Mutating a nanobody against a nitroreductase family oxidoreductase

The target is a nitroreductase family deazaflavin-dependent oxidoreductase from Actinomycetes.

Target sequence: MESDATATDFNQPVIDEFRAHGGRVGGMFEGATLALLTTTGARTGRRRSSPVGWVSVDGRHVVVASAGGAPANPSWYTNLVADPRLTVENGTDTYAATAEILRGQDRADLWDRVIAVAPGYADYQNRTAREIPLIVIRRQ

Starting nanobody (numbered sequentially along the chain): EVQLVESGGGLVQAGGSLRLSCAASGSIFSLFNVGWYRQAPGKQRVVVASISPGDSTNYSNSVKGRFTISRDNAKNTVYLQMNSLKPEDTAVYYCWLFGPFNRQYWGQGTQVTVSS

Every structure and outcome here is a computer's prediction, not a laboratory measurement.

1. Problem: The candidate carries Ser50→Trp (CDR2) and Gly99→Met (CDR3). Ser50 hydrogen-bonds to target Asp123 and Arg127; Gly99 grazes target Tyr124. Claim: it is predicted to bind better than the starting design. Agree or disagree? Solution: Disagree; predicted binding is far worse, and no reliable pose emerges. Tryptophan probably overfills a space suited to a small hydroxyl, though methionine could also crowd or stiffen CDR3.

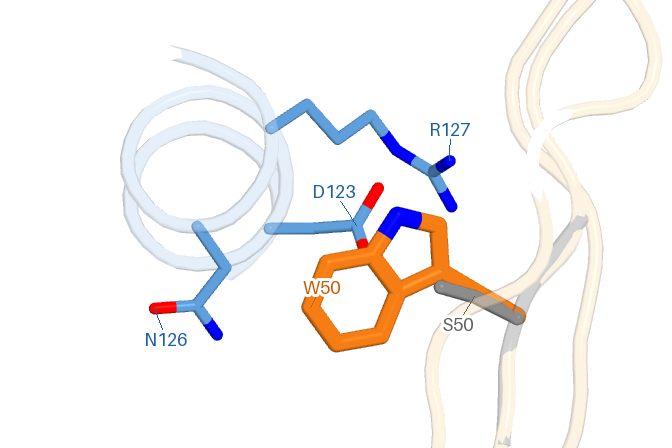
Ser50→Trp overlaid on the earlier pose near target Asp123, Asn126 and Arg127, with the old side chain gray, the new one orange and target residues blue. In every panel, a dashed line is a polar contact in that particular model; the description keeps to bonds found in a majority of the models.

2. Problem: Leu31→Ile changes a CDR1 residue with no steady contact. Phe101→Val changes a CDR3 ring lying against target Val14, Phe29, Leu34, Pro51 and Val52. Explain whether the candidate gains or loses predicted affinity against the running best. Solution: It loses a great deal, and its placement is uncertain. Valine likely leaves this hydrophobic pocket underfilled, although Ile31 may contribute.

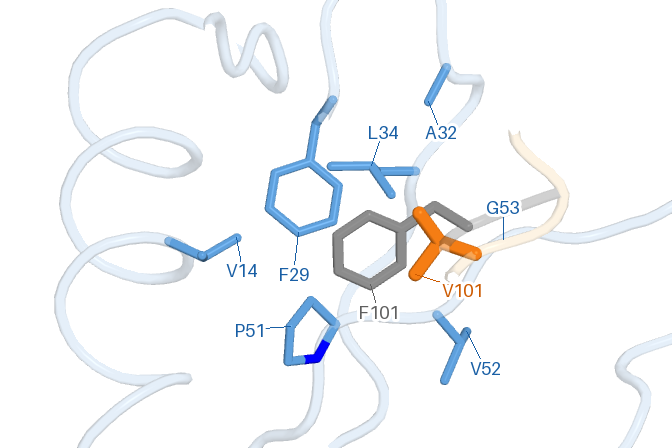
Phe101→Val among target Val14, Phe29, Leu34, Pro51 and Val52.

3. Problem: Ser52 (CDR2) rests on target Arg127, and Phe98 (CDR3) covers target Gly120, Tyr121 and Tyr124. Say whether Ser52→Ile with Phe98→Val raises predicted binding. Solution: It doesn't; it lowers it sharply, leaving no dependable pose. Valine probably cannot cover the helix face as a ring does, and isoleucine may crowd the arginine.

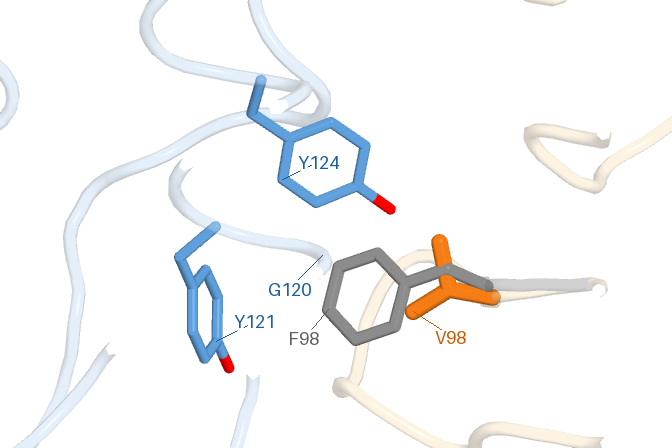
Phe98→Val overlaid on the earlier pose beside target Gly120, Tyr121 and Tyr124.

4. Problem: Binder Ile28 (CDR1) touches target Met28, and Asn102 (CDR3) touches target Tyr121. Would you kindly say whether Ile28→Leu with Asn102→Gly is predicted to improve on the running best? Solution: Yes, an improvement, and this becomes the running best. Leu28 meets target Phe29, Gly102 only brushes Tyr121, and binder Arg103 gains contact with target Gly31. Leucine may fit the target's loop better, or glycine may let CDR3 settle; the pair cannot be separated.

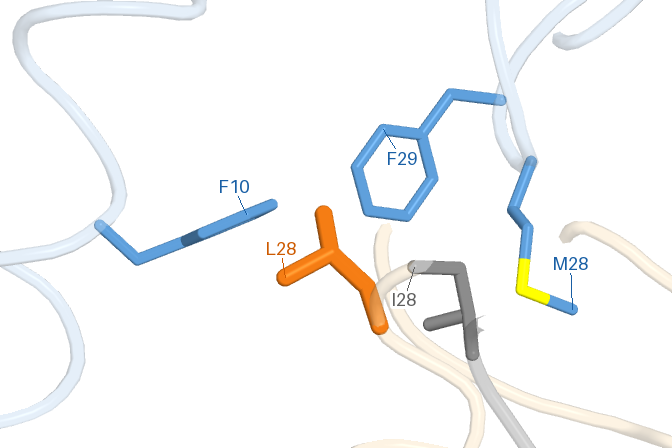
Ile28→Leu near target Phe10, Met28 and Phe29.

5. Problem: Asn33 (CDR1) and Asn58 (CDR2) both hydrogen-bond to target Asp123, and Asn33 also touches target Tyr124. What do Asn33→Asp and Asn58→Asp do to predicted affinity? Solution: They lower it greatly. Asp33 forms a salt bridge with target Arg127 but sits close to the negative Asp123, while Asp58 makes no lasting contact. Binder Ser50 loses both hydrogen bonds, and Ser52 leaves Arg127. Charge repulsion probably unravels the polar network.

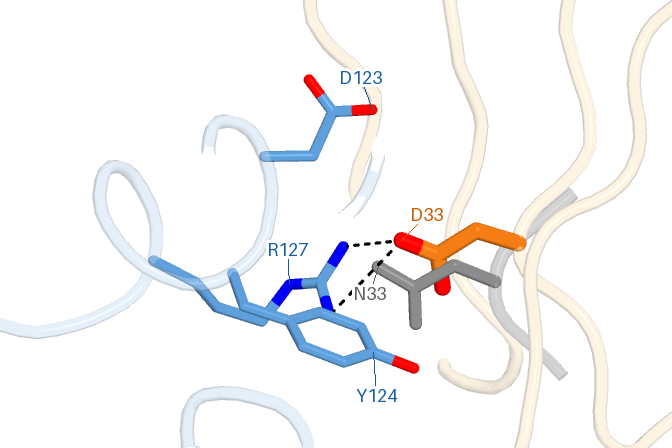
Asn33→Asp beside target Asp123, Tyr124 and Arg127.

6. Problem: In the running best's CDR1, Leu31 touches target Phe10, and Phe32 lies on target Met28 and Phe29. Claim: the Leu31→Met, Phe32→Pro candidate is predicted to bind better. Agree or disagree? Solution: Disagree; it is predicted to bind far worse, with no settled pose. Proline removes an aromatic surface and constrains the backbone, so it seems likelier than methionine to be responsible.

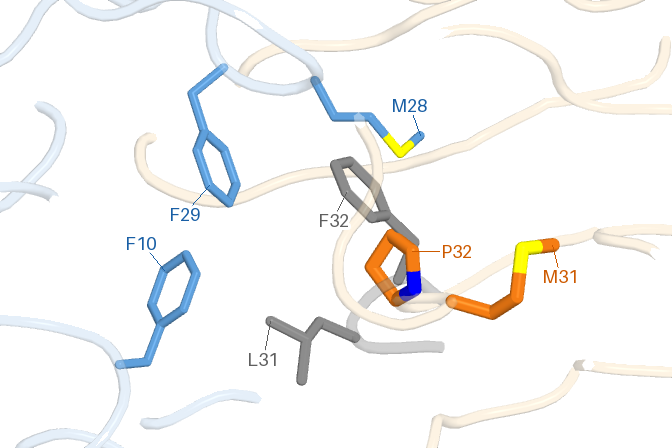
Leu31→Met and Phe32→Pro overlaid on the earlier pose near target Phe10, Met28 and Phe29.

7. Problem: Ser56 (CDR2) hydrogen-bonds to target Arg127 through both backbone and side chain; Gly102 skims target Tyr121. Explain whether Ser56→Glu with Gly102→Tyr gains or loses predicted affinity. Solution: It loses heavily. Yet Glu56 keeps the backbone bond and makes a salt bridge with Arg127, while Tyr102 contacts target Gly53, Trp54, Val55, Ala118 and Tyr121 and bonds to the Trp54 backbone. Binder Leu28 gains target Met28, and Asn33 loses target Tyr124. These contacts do not explain the drop; the bulky ring may strain CDR3.

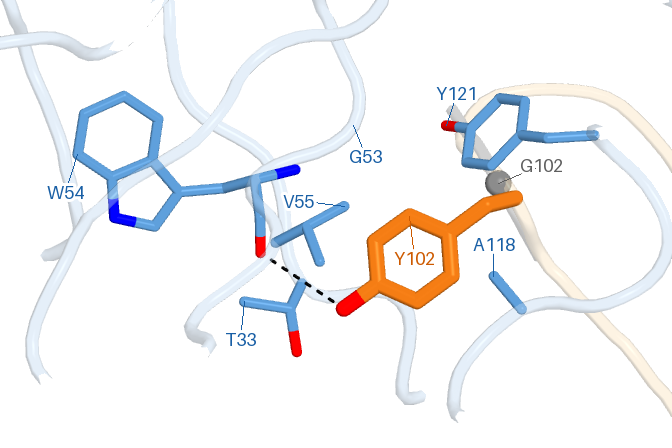
Gly102→Tyr among target Gly53, Trp54, Val55, Ala118 and Tyr121.

8. Problem: Binder Phe32 rests on target Met28 and Phe29, and Pro100 (CDR3) also meets Phe29. Say whether Phe32→Lys with Pro100→Ile raises predicted binding. Solution: It doesn't; binding falls steeply and the pose is unresolved. Lysine is probably a poor substitute for a ring on this greasy patch, and losing proline may loosen CDR3.

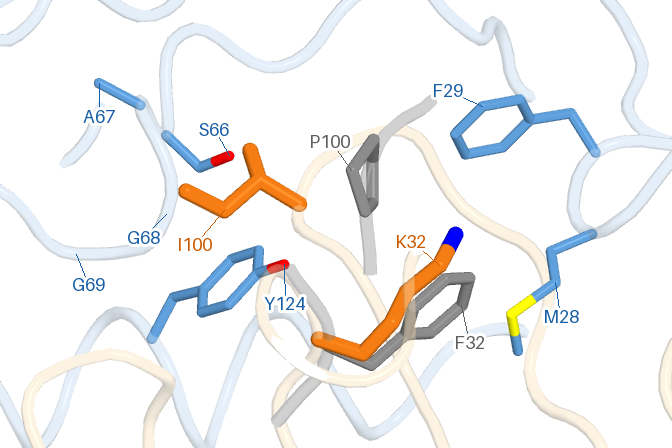
Pro100→Ile and Phe32→Lys overlaid on the earlier pose near target Met28, Phe29 and Tyr124.

9. Problem: Binder Leu28 touches target Phe29, and binder Ser52 touches target Arg127. Would you kindly say whether Leu28→Met with Ser52→Tyr is a predicted improvement? Solution: No, a step backward. The new methionine keeps the Phe29 contact. Tyr52 hydrogen-bonds to target Asp123 and lies against it and Arg127, and binder Pro53 gains a backbone bond to Arg127. However, binder Ser50 and Ser56 lose their bonds to that arginine, suggesting that the ring displaces better partners.

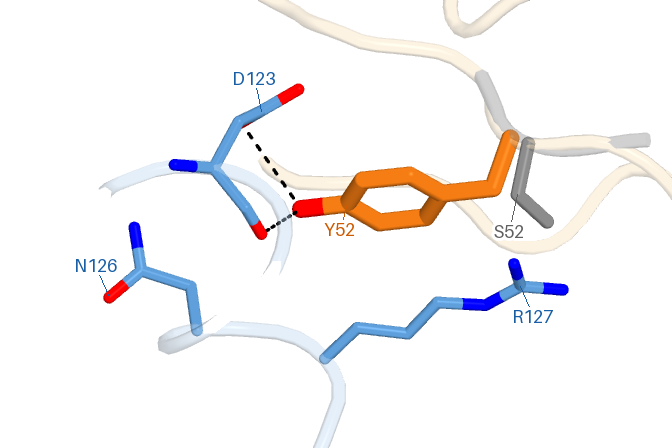
Ser52→Tyr beside target Asp123, Asn126 and Arg127.

10. Problem: Binder Phe32 covers target Met28 and Phe29, while Gln104 (CDR3) hydrogen-bonds to the backbone of target Val117. What do Phe32→Ser and Gln104→Lys do to predicted affinity? Solution: They cut it severely, and no trustworthy pose remains. Serine offers little hydrophobic surface, and lysine may not reproduce the amide's bond; either could matter.

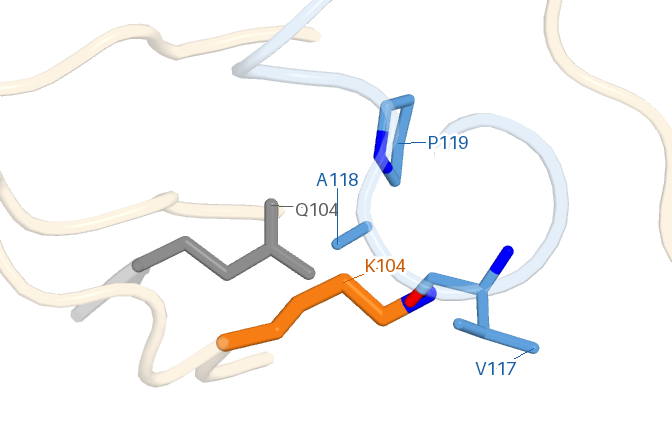
Gln104→Lys near target Val117, Ala118 and Pro119.

11. Problem: The candidate carries Phe32→Leu, at the contact with target Met28 and Phe29, and Asn58→Gln, at a hydrogen bond to target Asp123. Claim: it is predicted to beat the running best. Agree or disagree? Solution: Disagree; predicted binding is much worse, without a clear pose. Even a hydrophobic replacement may not substitute for the flat ring, although every Phe32 mutation comes with a second change.

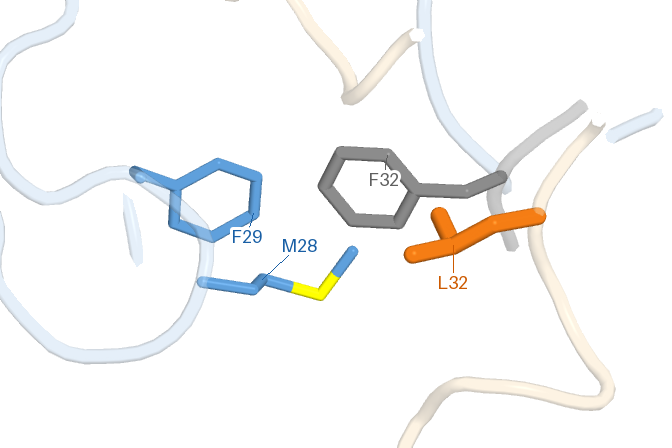
Phe32→Leu beside target Met28 and Phe29.

12. Problem: Binder Leu31 touches target Phe10, and Asn58 bonds to target Asp123. Explain whether Leu31→Gln with Asn58→Lys gains or loses predicted affinity. Solution: Neither; it is about conserved, and the running best stays. Gln31 still touches Phe10. Lys58 bonds instead to the backbone of target Asn126 and lies along target Arg127. Binder Gly99 gains a backbone bond to target Tyr124, while Ser52 loses Arg127. The exchanges appear to balance.

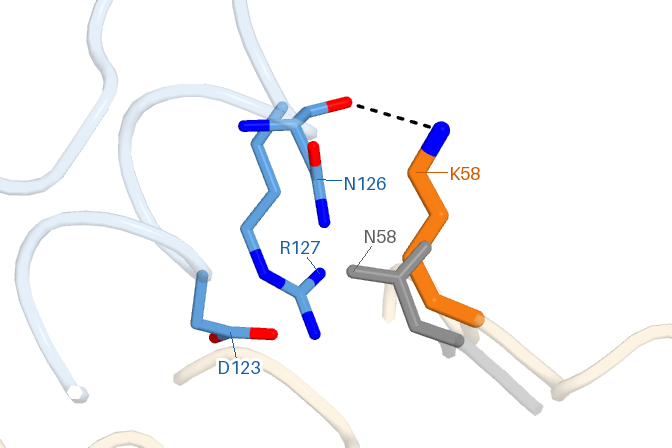
Asn58→Lys near target Asp123, Asn126 and Arg127.

13. Problem: Asn58 bonds to target Asp123, and Phe101 sits among target Phe10, Val14, Phe29, Leu34, Pro51 and Val52. Say whether Asn58→Lys with Phe101→Tyr raises predicted binding. Solution: It does, and both mutations carry forward. Tyr101 keeps those pocket contacts and adds a hydrogen bond to target Asn11. Lys58 again reaches target Asn126 and Arg127, and Ser52 again loses Arg127. Candidate 12 hints that the added hydroxyl matters more than the lysine, but its Gln31 prevents a clean comparison.

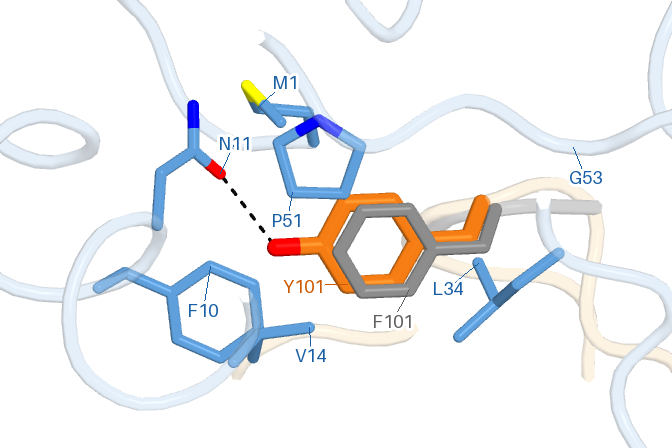
Phe101→Tyr among target Phe10, Asn11, Val14, Leu34 and Pro51.

14. Problem: Ser27 (CDR1) scarcely reaches target Met28, and Ser50 bonds to target Asp123 and Arg127. Would you kindly say whether Ser27→Leu with Ser50→Thr is a predicted improvement? Solution: Yes, and it becomes the running best. Leu27 rests on Met28, while Thr50 keeps both bonds and also presses against Asp123. Binder Arg103 gains a bond to the Met28 backbone but leaves target Gly31, and Leu28 leaves target Phe29. Both mutations plausibly help by adding nonpolar surface while sparing the polar network.

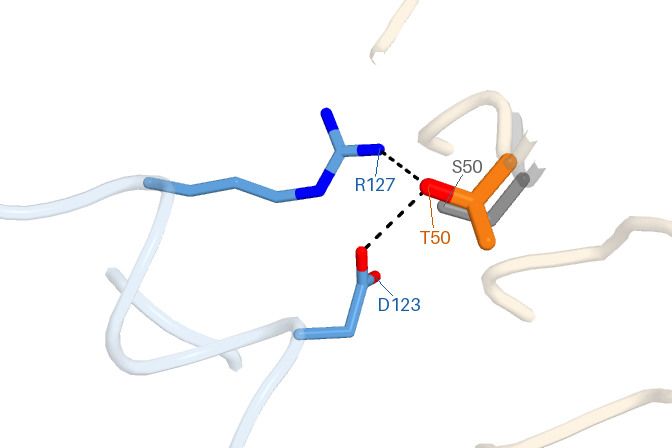
Ser50→Thr beside target Asp123 and Arg127.

15. Problem: Binder Leu28 now touches target Met28, and Gln104 only skirts target Val117 through Gly120. What do Leu28→Ile and Gln104→Asn do to predicted affinity? Solution: They lower it greatly. Ile28 still touches Met28 and Asn104 grazes target Pro119, but framework residues Tyr37 and Trp106 lose their contacts with Pro119. The binder may tilt slightly, though the contacts only partly explain so large a loss.

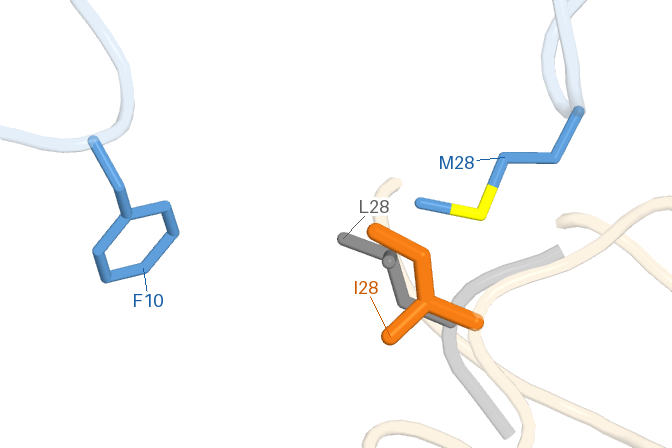
Leu28→Ile near target Phe10 and Met28.

16. Problem: Lys58 engages target Asn126 and Arg127; Tyr101 fills the hydrophobic pocket and bonds to target Asn11. Claim: the Lys58→Arg, Tyr101→Glu candidate is predicted to bind better. Agree or disagree? Solution: Disagree; predicted binding is far weaker, and no convincing pose appears. Burying a carboxylate in place of the ring is probably costly, though arginine's share is unknown.

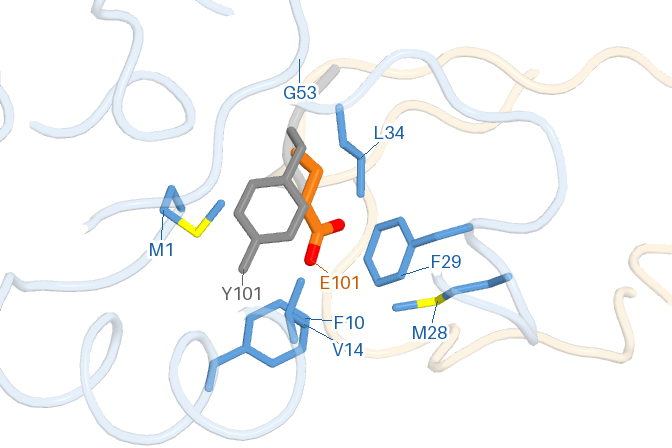
Tyr101→Glu overlaid on the earlier pose near target Phe10, Val14, Phe29 and Leu34.

17. Problem: Leu27 rests on target Met28, and Phe98 covers target Ala118, Gly120, Tyr121 and Tyr124. Explain whether Leu27→Phe with Phe98→Val gains or loses predicted affinity. Solution: It loses a great deal, and the pose is in doubt. Phe98→Val also appears in candidate 3, with a different partner and the same result, which points to the missing ring without proving it.

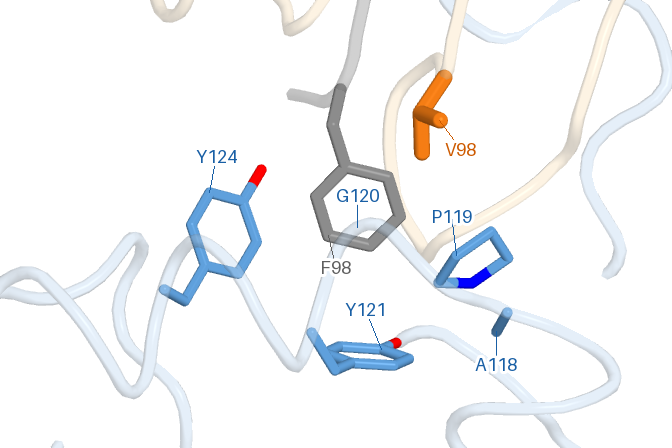
Phe98→Val beside target Ala118, Pro119, Gly120, Tyr121 and Tyr124.

The overall best is candidate 14, with a confidently modelled interface and far better predicted binding than the start. It carries Ser27→Leu, Ile28→Leu, Ser50→Thr, Asn58→Lys, Phe101→Tyr and Asn102→Gly.

Final sequence: EVQLVESGGGLVQAGGSLRLSCAASGLLFSLFNVGWYRQAPGKQRVVVATISPGDSTKYSNSVKGRFTISRDNAKNTVYLQMNSLKPEDTAVYYCWLFGPYGRQYWGQGTQVTVSS

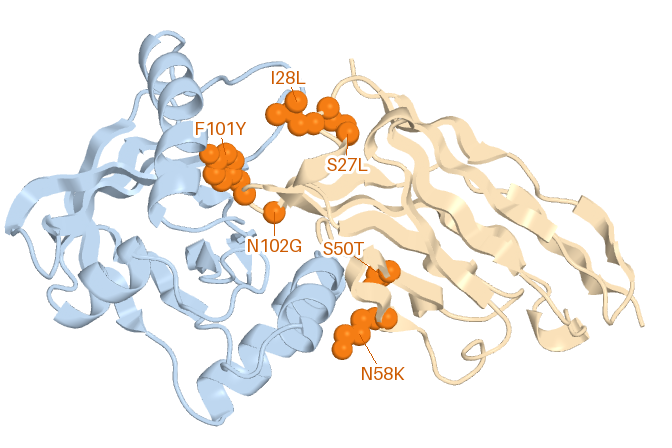
The final complex, with the target pale blue, the binder pale orange and side chains that differ from the start as orange spheres.

What does this target want? Mutations come in pairs, so preferences at single positions are inferences. The predictions favor aromatic rings on its hydrophobic surfaces: binder Tyr101 in the pocket, with its hydroxyl reaching target Asn11, binder Phe98 against target Tyr121 and Tyr124, and binder Phe32 on target Met28. They favor leucines at binder positions 27 and 28 around that methionine, with Pro100 retained and a small residue at 102 in CDR3.

Around target Asp123 and Arg127, they favor small, neutral polar side chains: binder Asn33, Thr50, Ser52 and Ser56, with lysine tolerated at 58. They disfavor shrinking or charging the aromatic anchors, placing acids near target Asp123, and adding bulk at binder positions 50, 52 or 102, even where it creates new contacts.